Student: A tryptophan sits in a loop at this site, beside a helix rich in charged residues. How does a nanobody fit against that? The target is an ester cyclase from Streptosporangiaceae, possibly just one domain of it.

Target: MTREEHNMEVVQRFMDEVQNARGYDKVTEFCRPDQVLDHPELGGPVRGLAILEEKINDMVRAFPDMHFATEEMIAEGDQVAVRFTLTGTQTGWLGPVKPSGKPIVQSGMAVYDMKDGKIQEVRIREDLLQMLDQLGAIPDNPRLLYWMNKTGILKLLQAIGKVPK

Starting nanobody: QVKLEESGGGLVQAGGSLRLSCAASGSTDDIYSMGWFRQAPGKEREFVADIFLEDDYIYYADSVKGRFTIYRDNYKNTVYLQMNSLKPEDTAVYYCNARILGSIGRYWGQGTQVTVSS

Predicted starting complex, target first:
């Protein structure tokens, strides 16, 4: 088994055993304790497993049935990149978005930096607009969005966290 | 614009207690969560605790569960972190943060120093 094949297996098992099976007691089998999460929402790197667990908990709170499906996985050296699909039904709060009862199918990508066969850093990007649209949190009407932008109503959408400033 | 001001840090012996406060001012109506991170010298920030303002949902890092309590005062836009059974490894600058409707990122305070001596 090549280093790349082993690294991909570690990342896939992390997704299956920790994220999908809620095996949080196993997180140190896959992740280094000083792991760093780099997500735009954090404004810089955050050290330790607690922030990763907090982010997973935020999602499980909103989508208790959430499931990550691996669409593509590639590795080179000590990096693994995953394109995934996240599915779930919103039966809980997602930040300020109250429960809608609606399903999501959200696309995302993550890059994992590996060290000694464990995850050392995670960089995640996801399609937030796709998810919010599915939950009914943004207007479906393109002409309404255009009109809202022209009149300043787009600032309201930015204020509720659905559209970047 | 939201401004966050921390207070309550200081020097305390191991086993002691401190209470941190974070007061939010400015456009506070759009805040949906507040929380605490900490940063030890030479390390990146790490998560401590969050509270969601709509339903009072609370999450703690495992390293502080049972010792720290986050809570808030609805009328003053103030969040507190009661820190009990302090250990030398709790020594850090503690940063208040807020998540705000219309922003992807977090707003950060300037930090307050907590030093726990053995």

Tutor: The tryptophan is the target's W93, which the binder meets with CDR2. CDR2 and CDR3 also face the helix carrying the target's E54, N57, D58 and R61, while the framework lies along its R47. Numbering is sequential, without an antibody scheme. Every structure and verdict here is computed, and none has been checked by experiment.

Student: The starting nanobody is our working design, then. What about the binder swaps I100F+I104Y in CDR3?

Tutor: I100 has no lasting contact, and I104 only grazes the target's E41. The pair is predicted to be deleterious. No reliable pose emerges, so neither ring can be blamed yet.

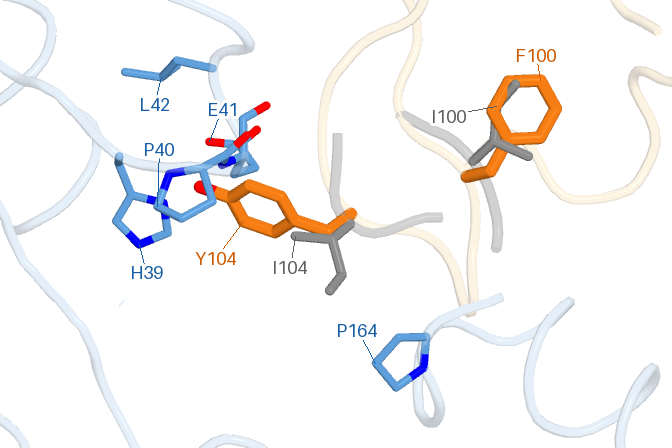
I100F+I104Y is laid onto the earlier pose near the target's P40, E41 and L42, with old side chains gray, new ones orange and target residues blue. The close-ups each come from a single predicted structure, whose polar contacts are dashed; the text goes by what most predictions agree on, which may be fewer bonds.

Student: And S103T+I104Y?

Tutor: S103 makes no steady contact, and I104 again just brushes E41. This variant is expected to be a stronger binder and becomes the working design. The pose shifts, and Y104 rests against the target's P40, E41 and G43, while T103 stays clear. A broad ring probably covers that loop better than isoleucine does, though the swaps are not separated.

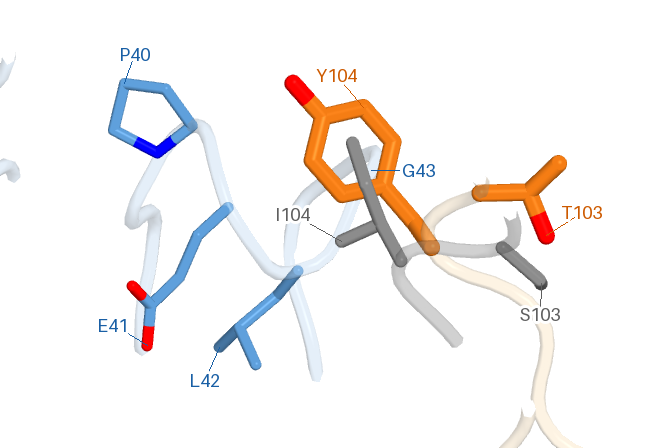
S103T+I104Y is shown by the target's P40, E41 and G43, with the old binder laid onto the new pose.

Student: What happens with Y57E+Y59D in CDR2?

Tutor: Y57 leans on the target's R61. Y59 lies against its Y24, E53 and N57, with a hydrogen bond to E53. The change is predicted to be strongly deleterious, leaving no dependable pose. Both rings are gone, and D59 would put an acid near E53, which may add repulsion.

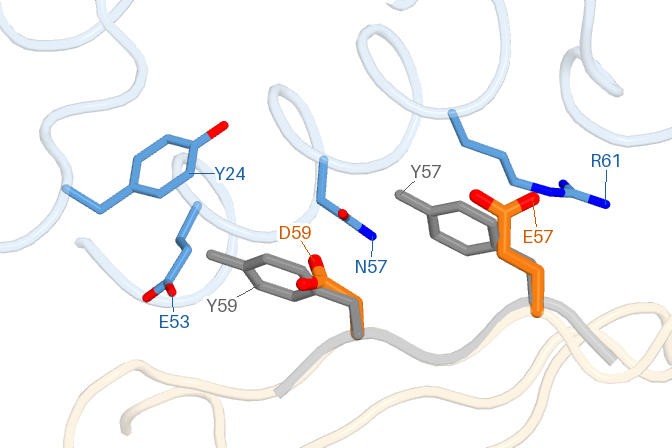
Y57E+Y59D is laid onto the earlier pose beside the target's Y24, E53, N57 and R61.

Student: What does I100F do alone?

Tutor: I100 has no regular partner on the target. The swap is predicted to be deleterious. F100 finds no partner either, but the pose moves, with the binder's F37 leaving the target's A50 and its Y32 reaching P96. Perhaps the bulkier residue disturbs CDR3, which could also explain the earlier pair containing it.

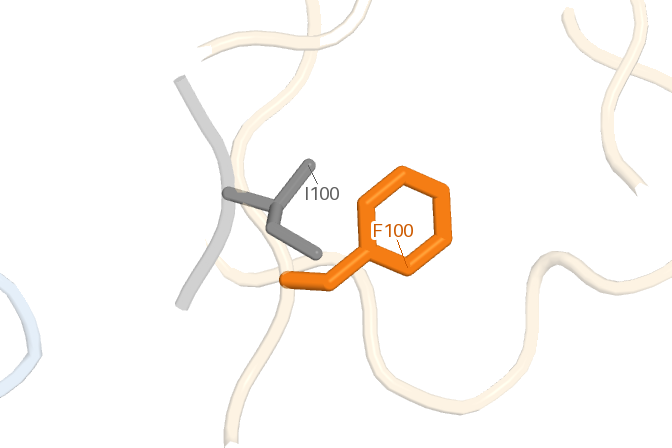
I100F is shown with no target residue close enough to draw.

Student: How about D50I+Y57E?

Tutor: The binder's D50 sits near like charges, the target's E54 and D58, and Y57 rests on R61. We expect a much weaker binder, with no trustworthy pose. Removing a repulsion and offering R61 an acid sounds attractive, but any gain may be outweighed by losing the ring.

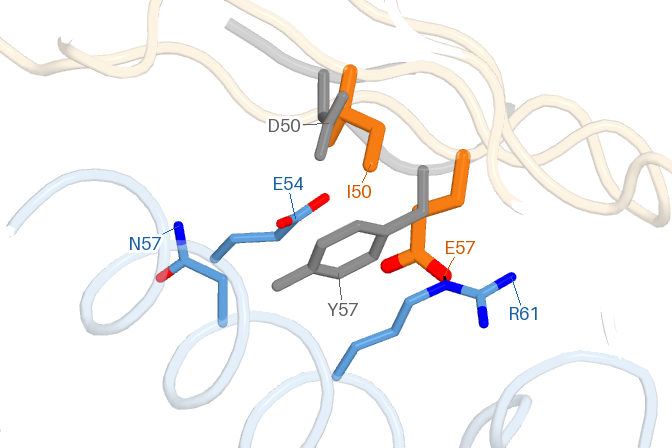
D50I+Y57E is shown near the target's E54, N57 and R61.

Student: And D55G+Y59H?

Tutor: D55 forms a salt bridge with the target's R61 and touches W93, while Y59 covers Y24, E53 and N57. Together the swaps are predicted to be highly deleterious, and the binder cannot be placed reliably. Glycine cannot make the salt bridge and histidine has less reach than tyrosine, so either could be responsible.

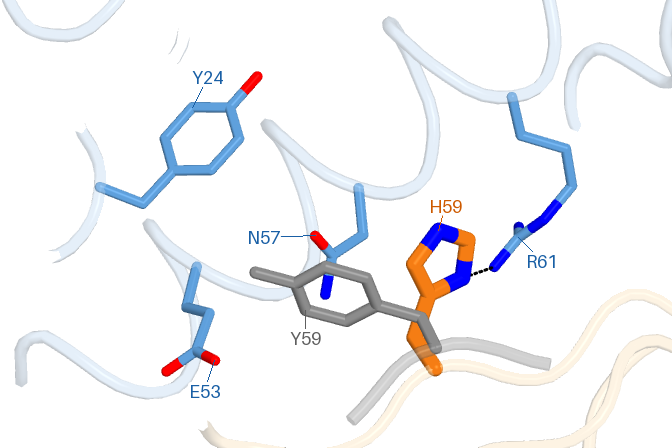
Y59H is shown beside the target's Y24, E53, N57 and R61.

Student: Y32H+E54D changes CDR1 and CDR2. How does it fare?

Tutor: Y32 lies on the target's G95, and the binder's own E54 lies on W93. A far weaker binder is expected, and no clear pose forms. Both replacements are similar in kind but shorter, so they may fall short of the tryptophan loop.

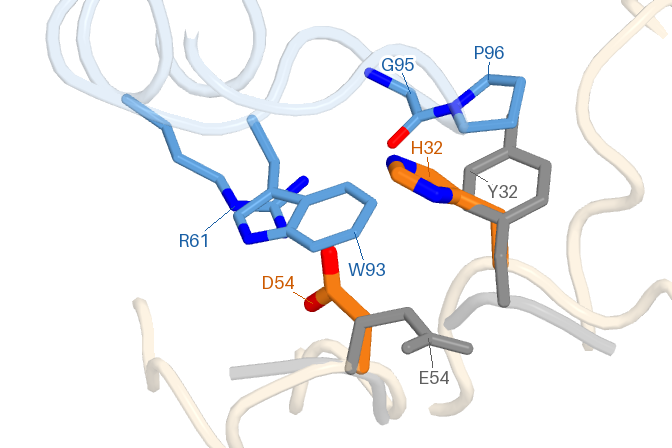
Y32H+E54D is laid onto the earlier pose near the target's W93, G95 and P96.

Student: What of D55E+Y57H?

Tutor: D55 pairs with the target's R61 and touches W93, and Y57 lies against that same arginine. The variant is predicted to be severely deleterious, with its placement uncertain. An acid and a ring remain, which suggests that length and shape matter around R61.

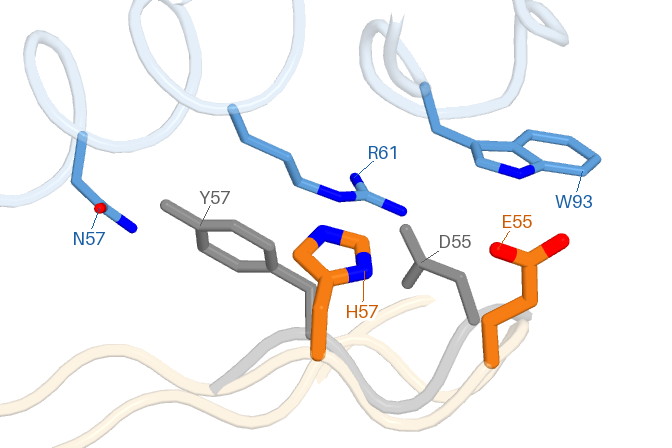
D55E+Y57H is laid onto the earlier pose by the target's N57, R61 and W93.

Student: And E54I+Y57D?

Tutor: The binder's E54 contacts the target's W93, and Y57 contacts R61. This is expected to be a much weaker binder, without a convincing pose. Isoleucine might suit a tryptophan, but its effect cannot be separated from that of removing Y57.

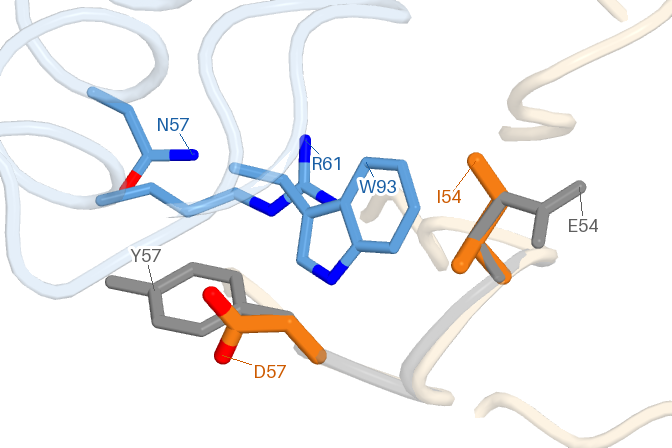
E54I+Y57D is laid onto the earlier pose near the target's N57, R61 and W93.

Student: What comes of Y57R+Y104Q?

Tutor: Y57 sits on the target's R61, and Y104 on P40, E41 and G43. The prediction is strongly deleterious, and no pose is credible. Two separate patches lose their rings, and the new arginine may also repel R61.

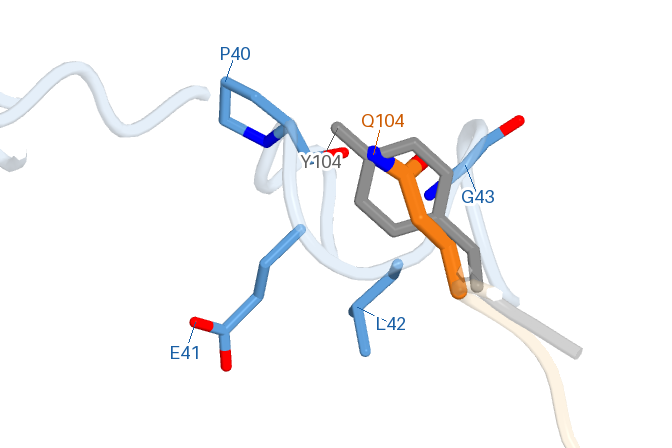
Y104Q is laid onto the earlier pose beside the target's P40, E41, L42 and G43.

Student: How does F52Y+G105P do?

Tutor: F52 in CDR2 rests on the target's R61, and G105 in CDR3 has no steady partner. The pair is predicted to be beneficial, so the working design takes both swaps. Y52 keeps the R61 contact and adds a hydrogen bond to the target's D58, while P105 skims E41, L42 and G43. The hydroxyl may help, as may proline stiffening the loop, but their shares are unknown.

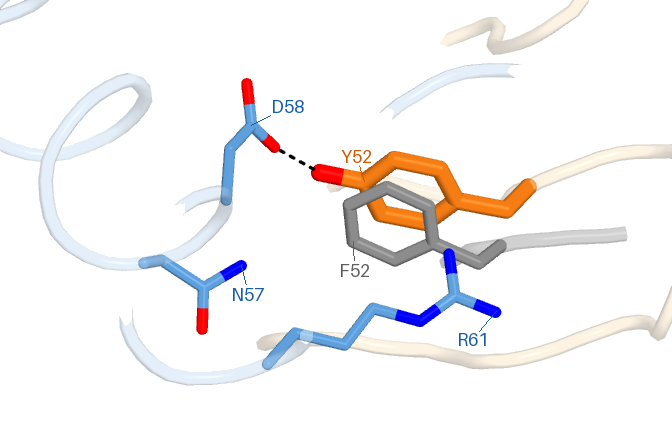
F52Y is shown with the target's N57, D58 and R61.

Student: What about D55V+L101F?

Tutor: D55 holds the target's R61 and touches W93, and L101 in CDR3 sits against P96. We expect a far weaker binder, with no settled pose. Valine gives up the salt bridge, and phenylalanine may crowd the proline.

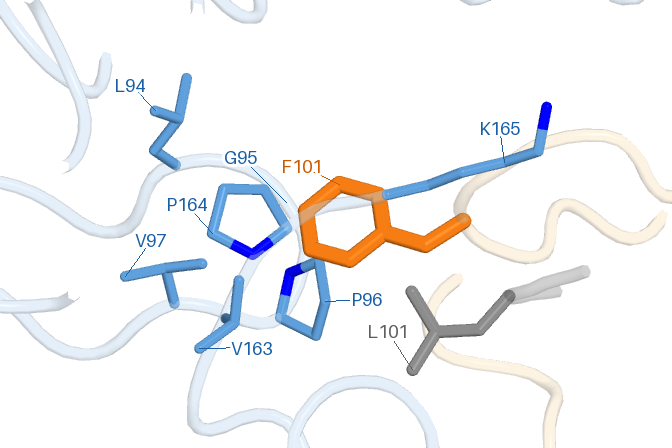
L101F is laid onto the earlier pose near the target's G95, P96 and V97.

Student: And the single swap G102S?

Tutor: G102 in CDR3 makes no lasting contact. The swap is predicted to be strongly deleterious. The pose shifts, and S102 faintly touches the target's Q158 and K165, which hardly explains so large a loss. The loop may need a backbone shape that glycine adopts more easily.

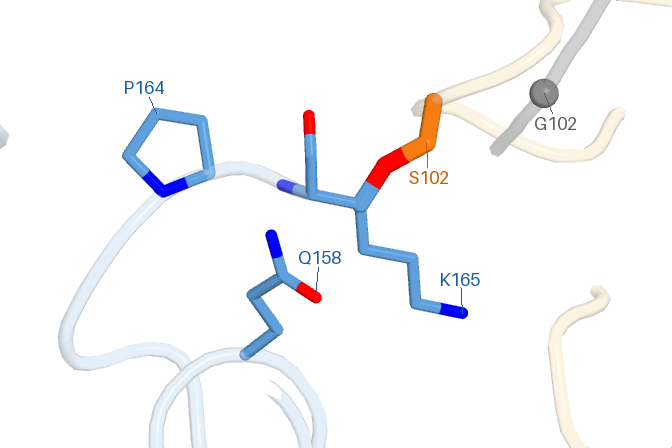
G102S is shown near the target's Q158, P164 and K165.

Student: What does Y52R+Y57T give?

Tutor: Y52 hydrogen-bonds to the target's D58, and both tyrosines lean on R61. A much weaker binder is expected. In a different pose, R52 makes a salt bridge with D58 but presses against the like-charged R61, which T57 scarcely reaches. Repulsion and lost packing plausibly outweigh the new bridge.

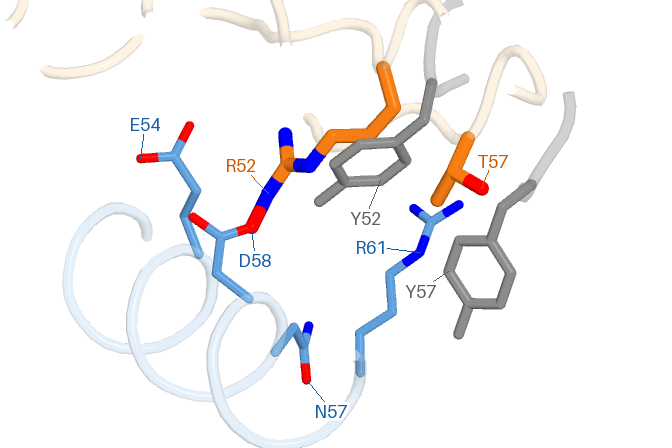
Y52R+Y57T is shown with the target's E54, N57, D58 and R61.

Student: And Y52W+R106L?

Tutor: Y52 meets the target's D58 and R61. R106 in CDR3 lies on the target's I51 and forms a salt bridge with its E54. This variant is predicted to be highly deleterious. The binder sits differently, with W52 against D58, R61, W93 and G95, and L106 against E41 and L42. Nonpolar contact apparently fails to replace the hydrogen bond and salt bridge.

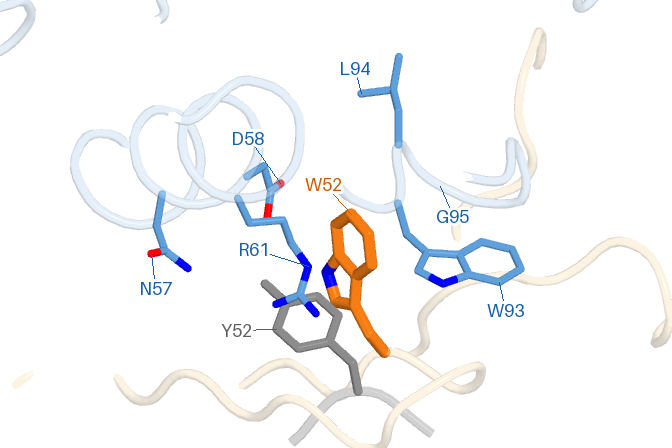
Y52W is shown among the target's D58, R61, W93 and G95.

Student: How about D29F in CDR1?

Tutor: D29 has no steady contact with the target. The swap is predicted to be beneficial and joins the working design. F29 has no partner either, but the pose shifts. The binder's F37 trades the target's A50 and E54 for L42 and V46, and its E44 moves from D34 to P45. The effect seems indirect, perhaps through the shape of CDR1, and the contacts do not establish why.

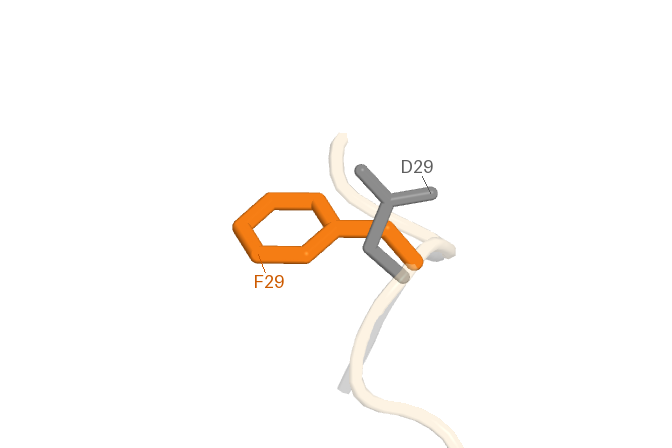
D29F is shown with the old binder laid onto the new pose and no target residue near enough to draw.

Student: Which design comes out best overall?

Tutor: The one carrying D29F+F52Y+S103T+I104Y+G105P. It is expected to be a much stronger binder than the start, and its interface is modelled with confidence.

Its sequence is: QVKLEESGGGLVQAGGSLRLSCAASGSTFDIYSMGWFRQAPGKEREFVADIYLEDDYIYYADSVKGRFTIYRDNYKNTVYLQMNSLKPEDTAVYYCNARILGTYPRYWGQGTQVTVSS

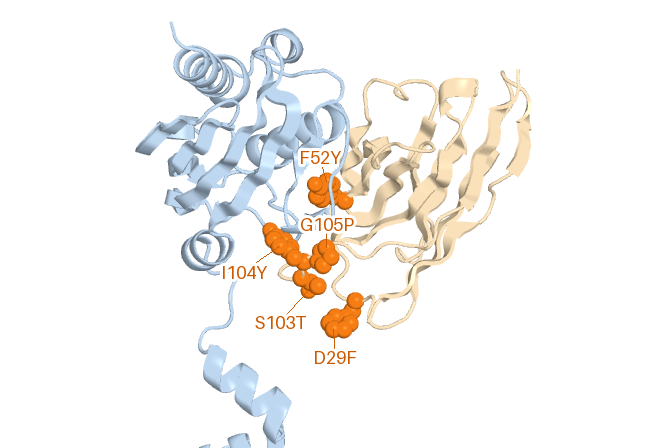
The whole final complex shows the target in pale blue, the binder in pale orange and the side chains that differ from the start as orange spheres.

Student: So what does this target want from a binder?

Tutor: Along the charged helix, the predictions favor tyrosines, which both pack and hydrogen-bond. In the best design, the binder's Y52 bonds to the target's E54 and D58, Y57 bonds to N57 and rests on R61, and Y59 covers E53, E54 and N57. They also favor matched charges, with the binder's D55 at R61, R99 at the target's E54 and D58, and R106 at E41.

The tryptophan loop takes packing from the binder's Y32, E54, D55 and L101. The target's H39 to G43 stretch suits a ring at binder position 104 with proline beside it. In the framework, F37 and F47 supply hydrophobic contact, and R45 pairs backbone to backbone with the target's R47.

The predictions argue against replacing Y57 or Y59, altering D55, shortening the side chains facing the tryptophan loop, or putting positive charge beside R61, although those swaps all come in pairs. The clearest single warnings are I100F and G102S, so even CDR3 residues that do not touch the target deserve care.